The target is a CoA-binding domain-containing protein from Bacteroidota.

Target sequence: METSNDKKLTVVLGASPNPERYSNMAVNRLKAKGHPVVAIGKRAATIGDTPVITDHPSLEKVDTVTMYLNPLAQKEYYDYILQLQPRRIIFNPGAENEELEQIAREHNIQPVEACTLVMLSTGQF

Starting nanobody, numbered sequentially along the chain: QLQLVESGGGLVQAGGSMRLSCAASRNSDIAIMGWHRQAPGKQRELVAKIGFDFTDYADSVKGRFTISRDNTKNTVYLQMNSLKVEDTAVYYCAATIYISDGKYWGQGTQVTVSS

All structures and binding effects here are computed rather than measured, so they may be mistaken.

What happens when the nanobody receives D29V, F52N and T96N together? Its Phe52, in CDR2, lies against target Tyr22, Arg29, Leu117, Val118 and Ser121, while Asp29 grazes target Pro93 and Gly94, and Thr96 grazes target Glu20. Predicted binding is greatly reduced, and no reliable complex emerges. A polar asparagine may suit that largely hydrophobic patch poorly, but any of the three mutations could be responsible.

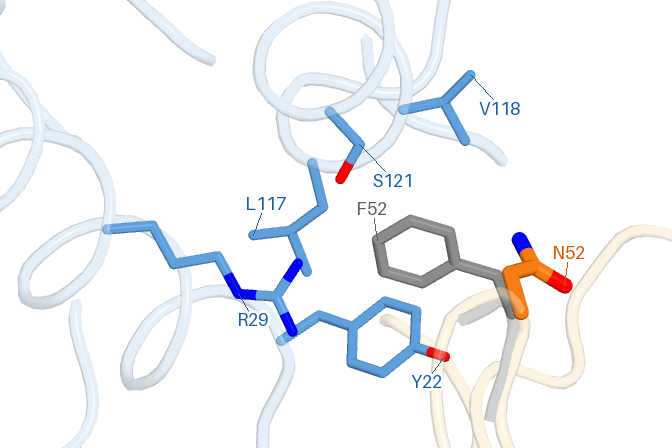
F52N laid onto the starting pose near target Tyr22, Arg29 and Val118, with the old side chain gray, the new one orange and target residues blue. Only one of the repeated predictions is pictured each time, with dashes for its possible hydrogen bonds; the description keeps to bonds found in a majority of the models.

What does I99T do in CDR3? Binder Ile99 rests against target Tyr68, Asn70, Gly94 and Ala95 and makes a backbone hydrogen bond to Arg21. Predicted affinity increases sharply. Thr99 loses that bond but keeps the other contacts and adds target Leu69. Elsewhere, binder Ile32 reaches target Glu20, and binder Asp101 gains a hydrogen bond to target Ser16. A smaller, more polar side chain probably fits these partly polar loops better. This design becomes the template, the running best on which later trials build.

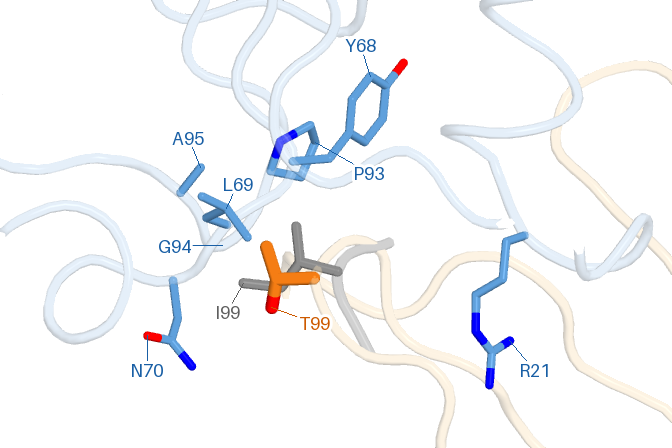
I99T among target Tyr68, Leu69, Asn70, Gly94 and Ala95.

How does the template respond to F52V, G102Q and K103N? Binder Phe52 contacts target Tyr22, Arg29, Leu117 and Val118. In CDR3, Gly102 has no steady partner and Lys103 forms a salt bridge with target Glu20. The modelled interface improves, and all three mutations carry forward. Val52 retains a backbone hydrogen bond to target Tyr22 and still touches its ring and Val118. Asn103 trades the salt bridge for a hydrogen bond to target Arg21, which Gln102 brushes. Binder Asp53 now bonds to target Ser121 and binder Phe54 reaches target Tyr22, though Ile32 loses its Glu20 contact. The compact valine may let its neighbours settle closer, but the credit cannot be divided.

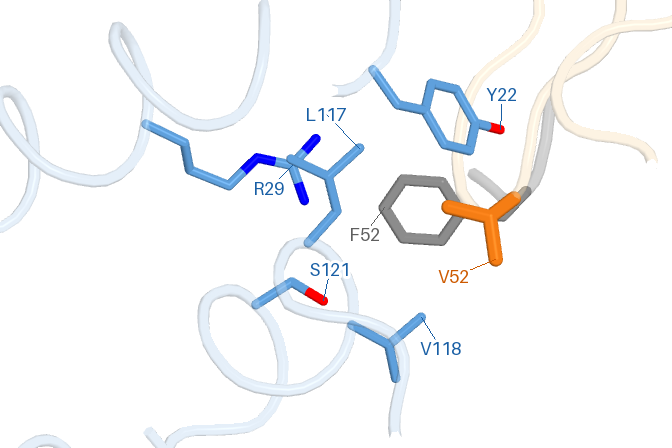
F52V beside target Tyr22, Arg29, Leu117 and Val118.

What if Y98F removes a single hydroxyl? Binder Tyr98 sits against target Tyr22, Asn92, Pro93 and Cys115. Computed binding goes down steeply. Phe98 keeps every partner except Asn92, which suggests that the hydroxyl provides a polar fit the bare ring cannot.

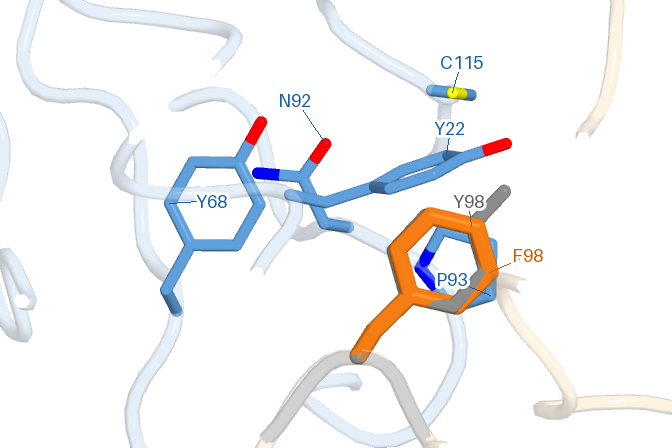
Y98F with target Tyr22, Asn92, Pro93 and Cys115.

What comes of pairing S100W with N103D? Binder Ser100 only skims target Arg21, while binder Asn103 hydrogen-bonds to it. The predicted effect is strongly negative. Asp103 gains a salt bridge to that arginine, but binder Asp101 loses its backbone hydrogen bond there, and Trp100 makes only glancing contact with target Arg21 and Asn70. The pair may disturb the loop's hold on the arginine by more than a new salt bridge can repay.

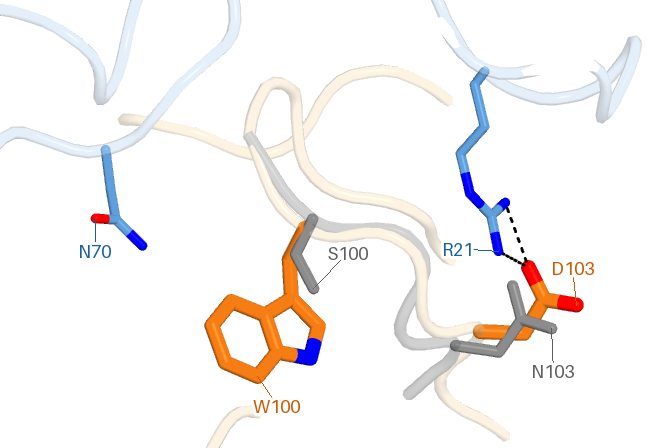
S100W and N103D near target Arg21 and Asn70.

How does D29V fare alone? Binder Asp29, in CDR1, lightly touches target Pro93 and Gly94. Predicted affinity decreases markedly. Val29 actually sits more firmly against Gly94, so the contacts do not explain the loss.

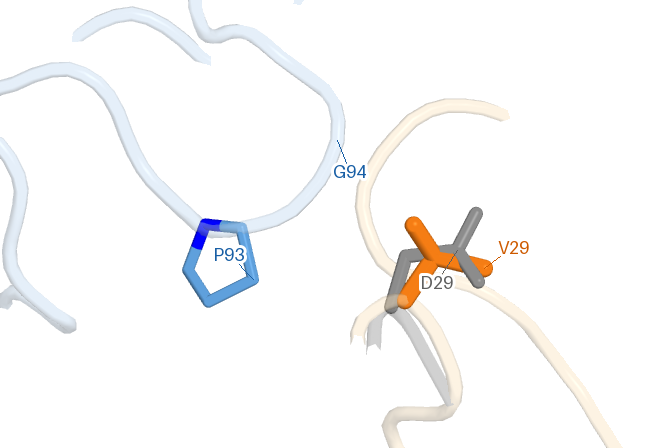
D29V next to target Pro93 and Gly94.

What about V52F, Y98F and Q102P together? Binder Val52 touches target Tyr22 and Val118, Tyr98 meets target Tyr22, Asn92, Pro93 and Cys115, and Gln102 brushes target Arg21. The modelled interface deteriorates badly, leaving no dependable placement for the nanobody. Y98F was costly alone and may be enough to explain this, though proline could also constrain CDR3.

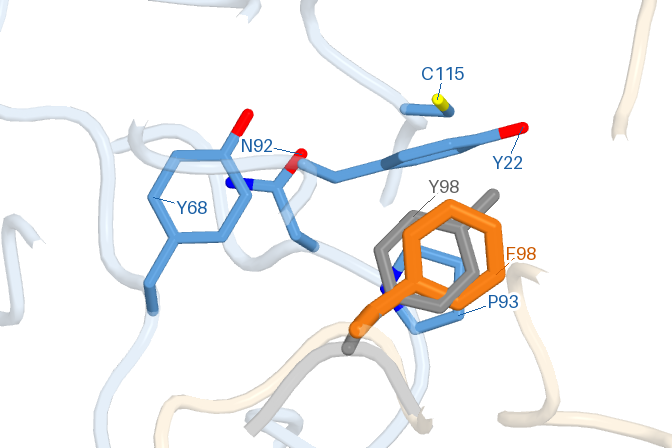
Y98F amid target Tyr22, Tyr68, Asn92, Pro93 and Cys115.

What do S100N and D101L do to CDR3? Binder Ser100 hardly reaches target Arg21, whereas Asp101 lies against it, forming a salt bridge and a backbone hydrogen bond, and also bonds to target Ser16. Predicted binding is heavily reduced, and the complex becomes uncertain. Leucine cannot pair with the arginine's charge, a plausible cause that this double mutation does not isolate.

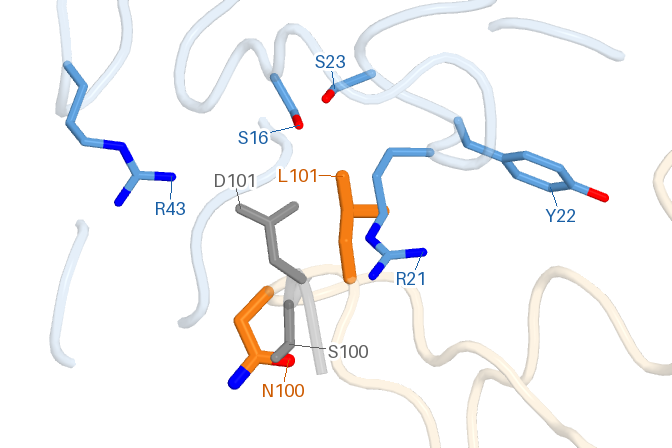
D101L and S100N laid onto the template's pose, near target Ser16, Arg21 and Arg43.

Where do D29H, A31S and G51Y lead? Binder Ala31 nestles against target Tyr22 with a backbone hydrogen bond, Gly51 grazes the same tyrosine, and Asp29 skims target Pro93 and Gly94. Computed binding goes far down, with no trustworthy pose to inspect. Larger residues at 31 and 51 may crowd the tyrosine, and replacing Asp29 may add its own cost.

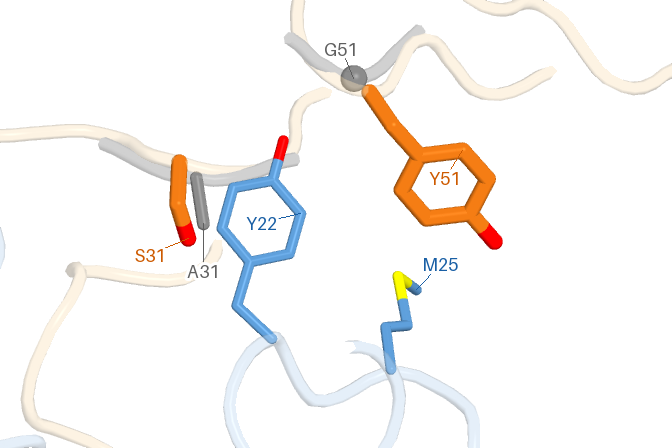
A31S and G51Y laid onto the template's pose, beside target Tyr22 and Met25.

What follows from Y98L, D101S and Q102R? Binder Tyr98 spans target Tyr22, Asn92, Pro93 and Cys115, Asp101 holds target Ser16 and Arg21, and Gln102 just reaches that arginine. The predicted effect is large and negative, and the nanobody finds no convincing position. Losing both the aromatic ring and the acid probably matters, and the added positive charge may repel target Arg21.

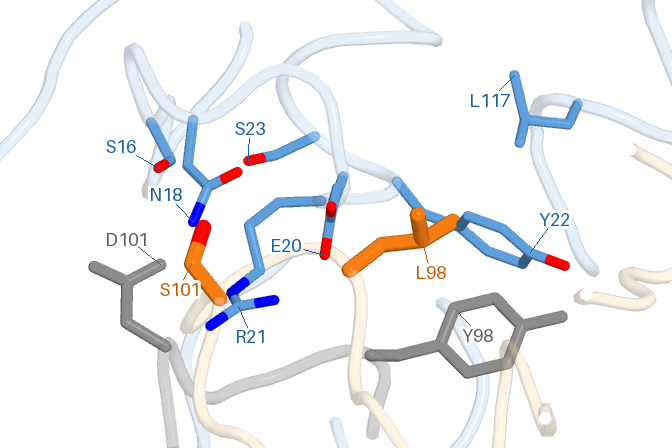
Y98L and D101S laid onto the template's pose, with target Ser16, Arg21 and Tyr22.

What does V52Y change? Binder Val52 contacts target Tyr22 and Val118. Predicted affinity decreases substantially. Tyr52 keeps the backbone bond to target Tyr22, touches Leu117 and hydrogen-bonds to Arg29, while binder Asp29 and Ile32 gain packing against target Pro93 and Glu20, respectively. However, binder Asp53 loses its salt bridge to target Arg29 and its hydrogen bond to Ser121. The tyrosine seems to displace its neighbour from more valuable interactions.

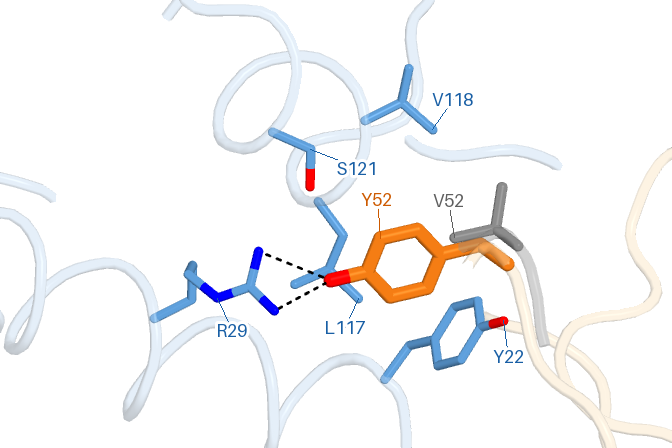
V52Y facing target Tyr22, Arg29, Leu117 and Ser121.

What happens when G51E adds a side chain in CDR2? Binder Gly51 has only a faint contact with target Tyr22. The modelled interface deteriorates severely, and no clear binding arrangement remains. There may be little room here, or the loop may need glycine's flexibility, and either would fit the earlier trial containing G51Y.

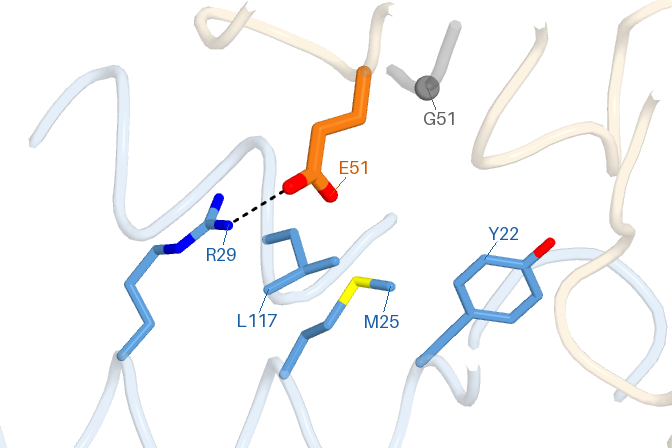
G51E near target Tyr22, Met25, Arg29 and Leu117.

What is the effect of lengthening an acid with D101E? Binder Asp101 has a salt bridge and a backbone hydrogen bond to target Arg21, plus a hydrogen bond to Ser16. Predicted binding is essentially unchanged, and the template keeps its aspartate. Glu101 makes all the same contacts, suggesting that charge matters more than exact length.

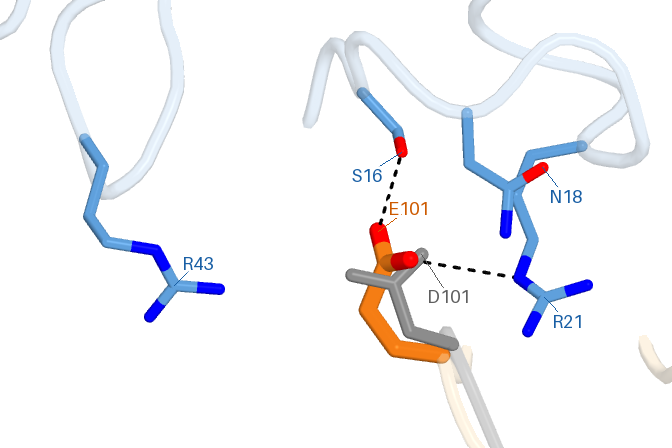
D101E with target Ser16, Asn18, Arg21 and Arg43.

How does D101E behave alongside I32W and V52Y? Binder Ile32 and Val52 both lean on target Tyr22, the valine also meets Val118, and binder Asp101 engages target Ser16 and Arg21. Computed binding goes down sharply, and the new contacts cannot be reliably placed. Given their separate trials, V52Y is a likelier cause than D101E, and the bulky tryptophan may contribute.

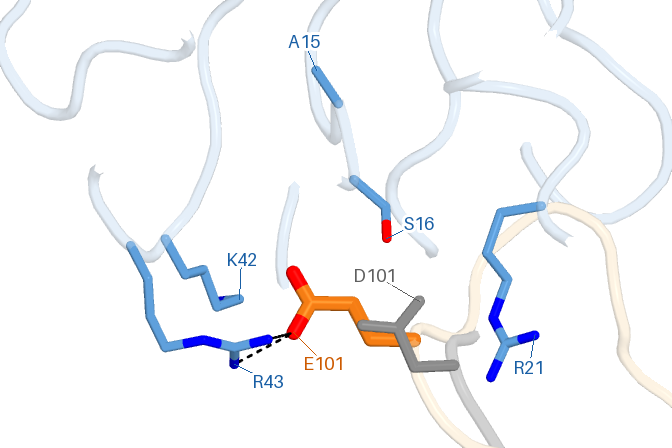
D101E near target Ser16, Arg21, Lys42 and Arg43.

What does I32F do by itself? Binder Ile32 rests against target Tyr22. Predicted binding is much reduced, with no credible docked structure. A rigid aromatic ring may be too large for this spot, as may also be true of I32W.

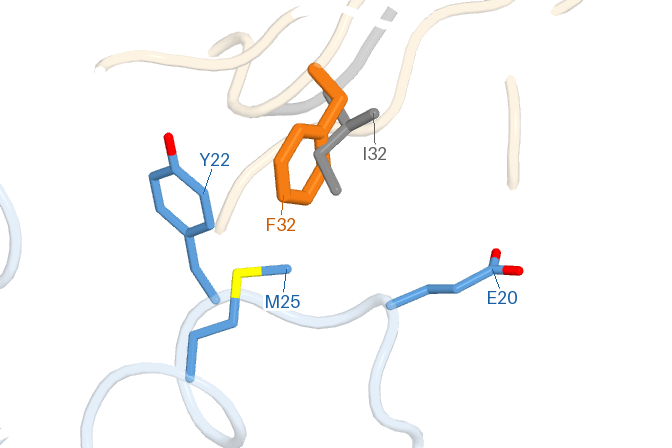
I32F beside target Glu20, Tyr22 and Met25.

How do I97T and S100E play out? Binder Ile97 has no lasting contact with the target, and Ser100 only grazes target Arg21. Predicted affinity increases, and both mutations join the template. Thr97 still has no steady partner, Glu100 still only grazes the arginine, and binder Asp101 loses its bond to target Ser16, so the contacts do not account for the gain. Longer-range attraction to Arg21 or a change in loop shape is possible, but neither mutation is tested alone.

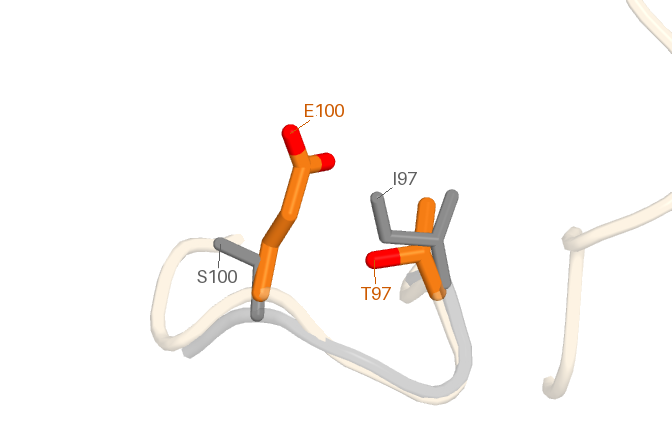
S100E and I97T, with no target residue close enough to be drawn.

What results from D29Y, V52Y and F54M? Binder Asp29 skims target Pro93 and Gly94, Val52 now touches target Tyr22, Leu117 and Val118, and Phe54 lies against target Tyr22 and Met25. The predicted effect is strongly negative, and no well-defined complex forms. V52Y and another replacement of Asp29 each hurt alone, so both positions are suspects, while the role of F54M remains unknown.

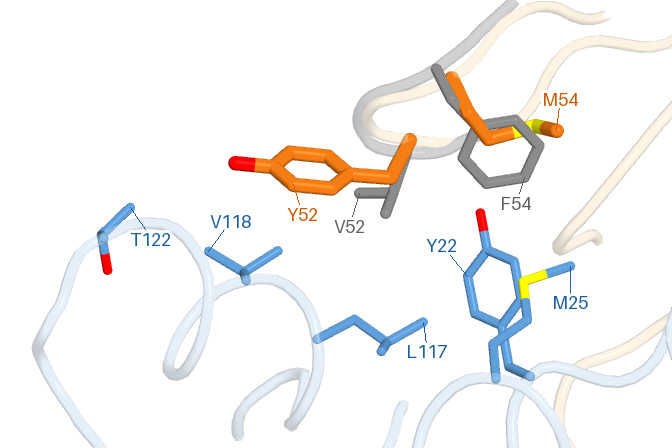
V52Y and F54M with target Tyr22, Met25, Leu117 and Val118.

The best design overall carries F52V, I97T, I99T, S100E, G102Q and K103N. Its predicted binding is greatly improved over the start, and its interface is modelled with confidence.

Final sequence: QLQLVESGGGLVQAGGSMRLSCAASRNSDIAIMGWHRQAPGKQRELVAKIGVDFTDYADSVKGRFTISRDNTKNTVYLQMNSLKVEDTAVYYCAATTYTEDQNYWGQGTQVTVSS

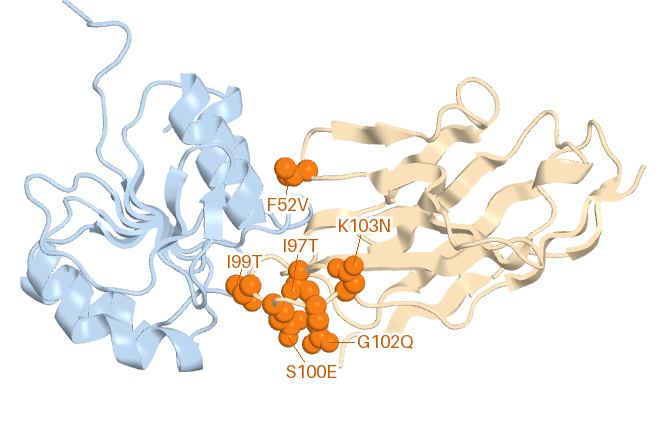
The whole final complex, with the target pale blue, the binder pale orange and the side chains that differ from the start as orange spheres.

The predictions favor a binder that surrounds target Tyr22 without crowding it, using Ala31, Ile32, Val52, Phe54 and Tyr98. That means a small residue at 31, glycine at 51, compact hydrophobic side chains at 32 and 52, and a tyrosine with its hydroxyl at 98. Threonine at 99 suits the target loops around Tyr68 and Gly94 better than isoleucine does.

Around this core, the favored design matches the target's charges. Binder Lys49 pairs with target Glu20, binder Asp53 holds target Arg29 and Ser121, and an acid of either length at 101 pairs with target Arg21, supported by binder Asn103. The changes to avoid, according to the predictions, are aromatic bulk at 32, a large side chain at 51, tyrosine at 52, and loss of the binder's Asp29, its Tyr98 hydroxyl or, probably, its acid at 101.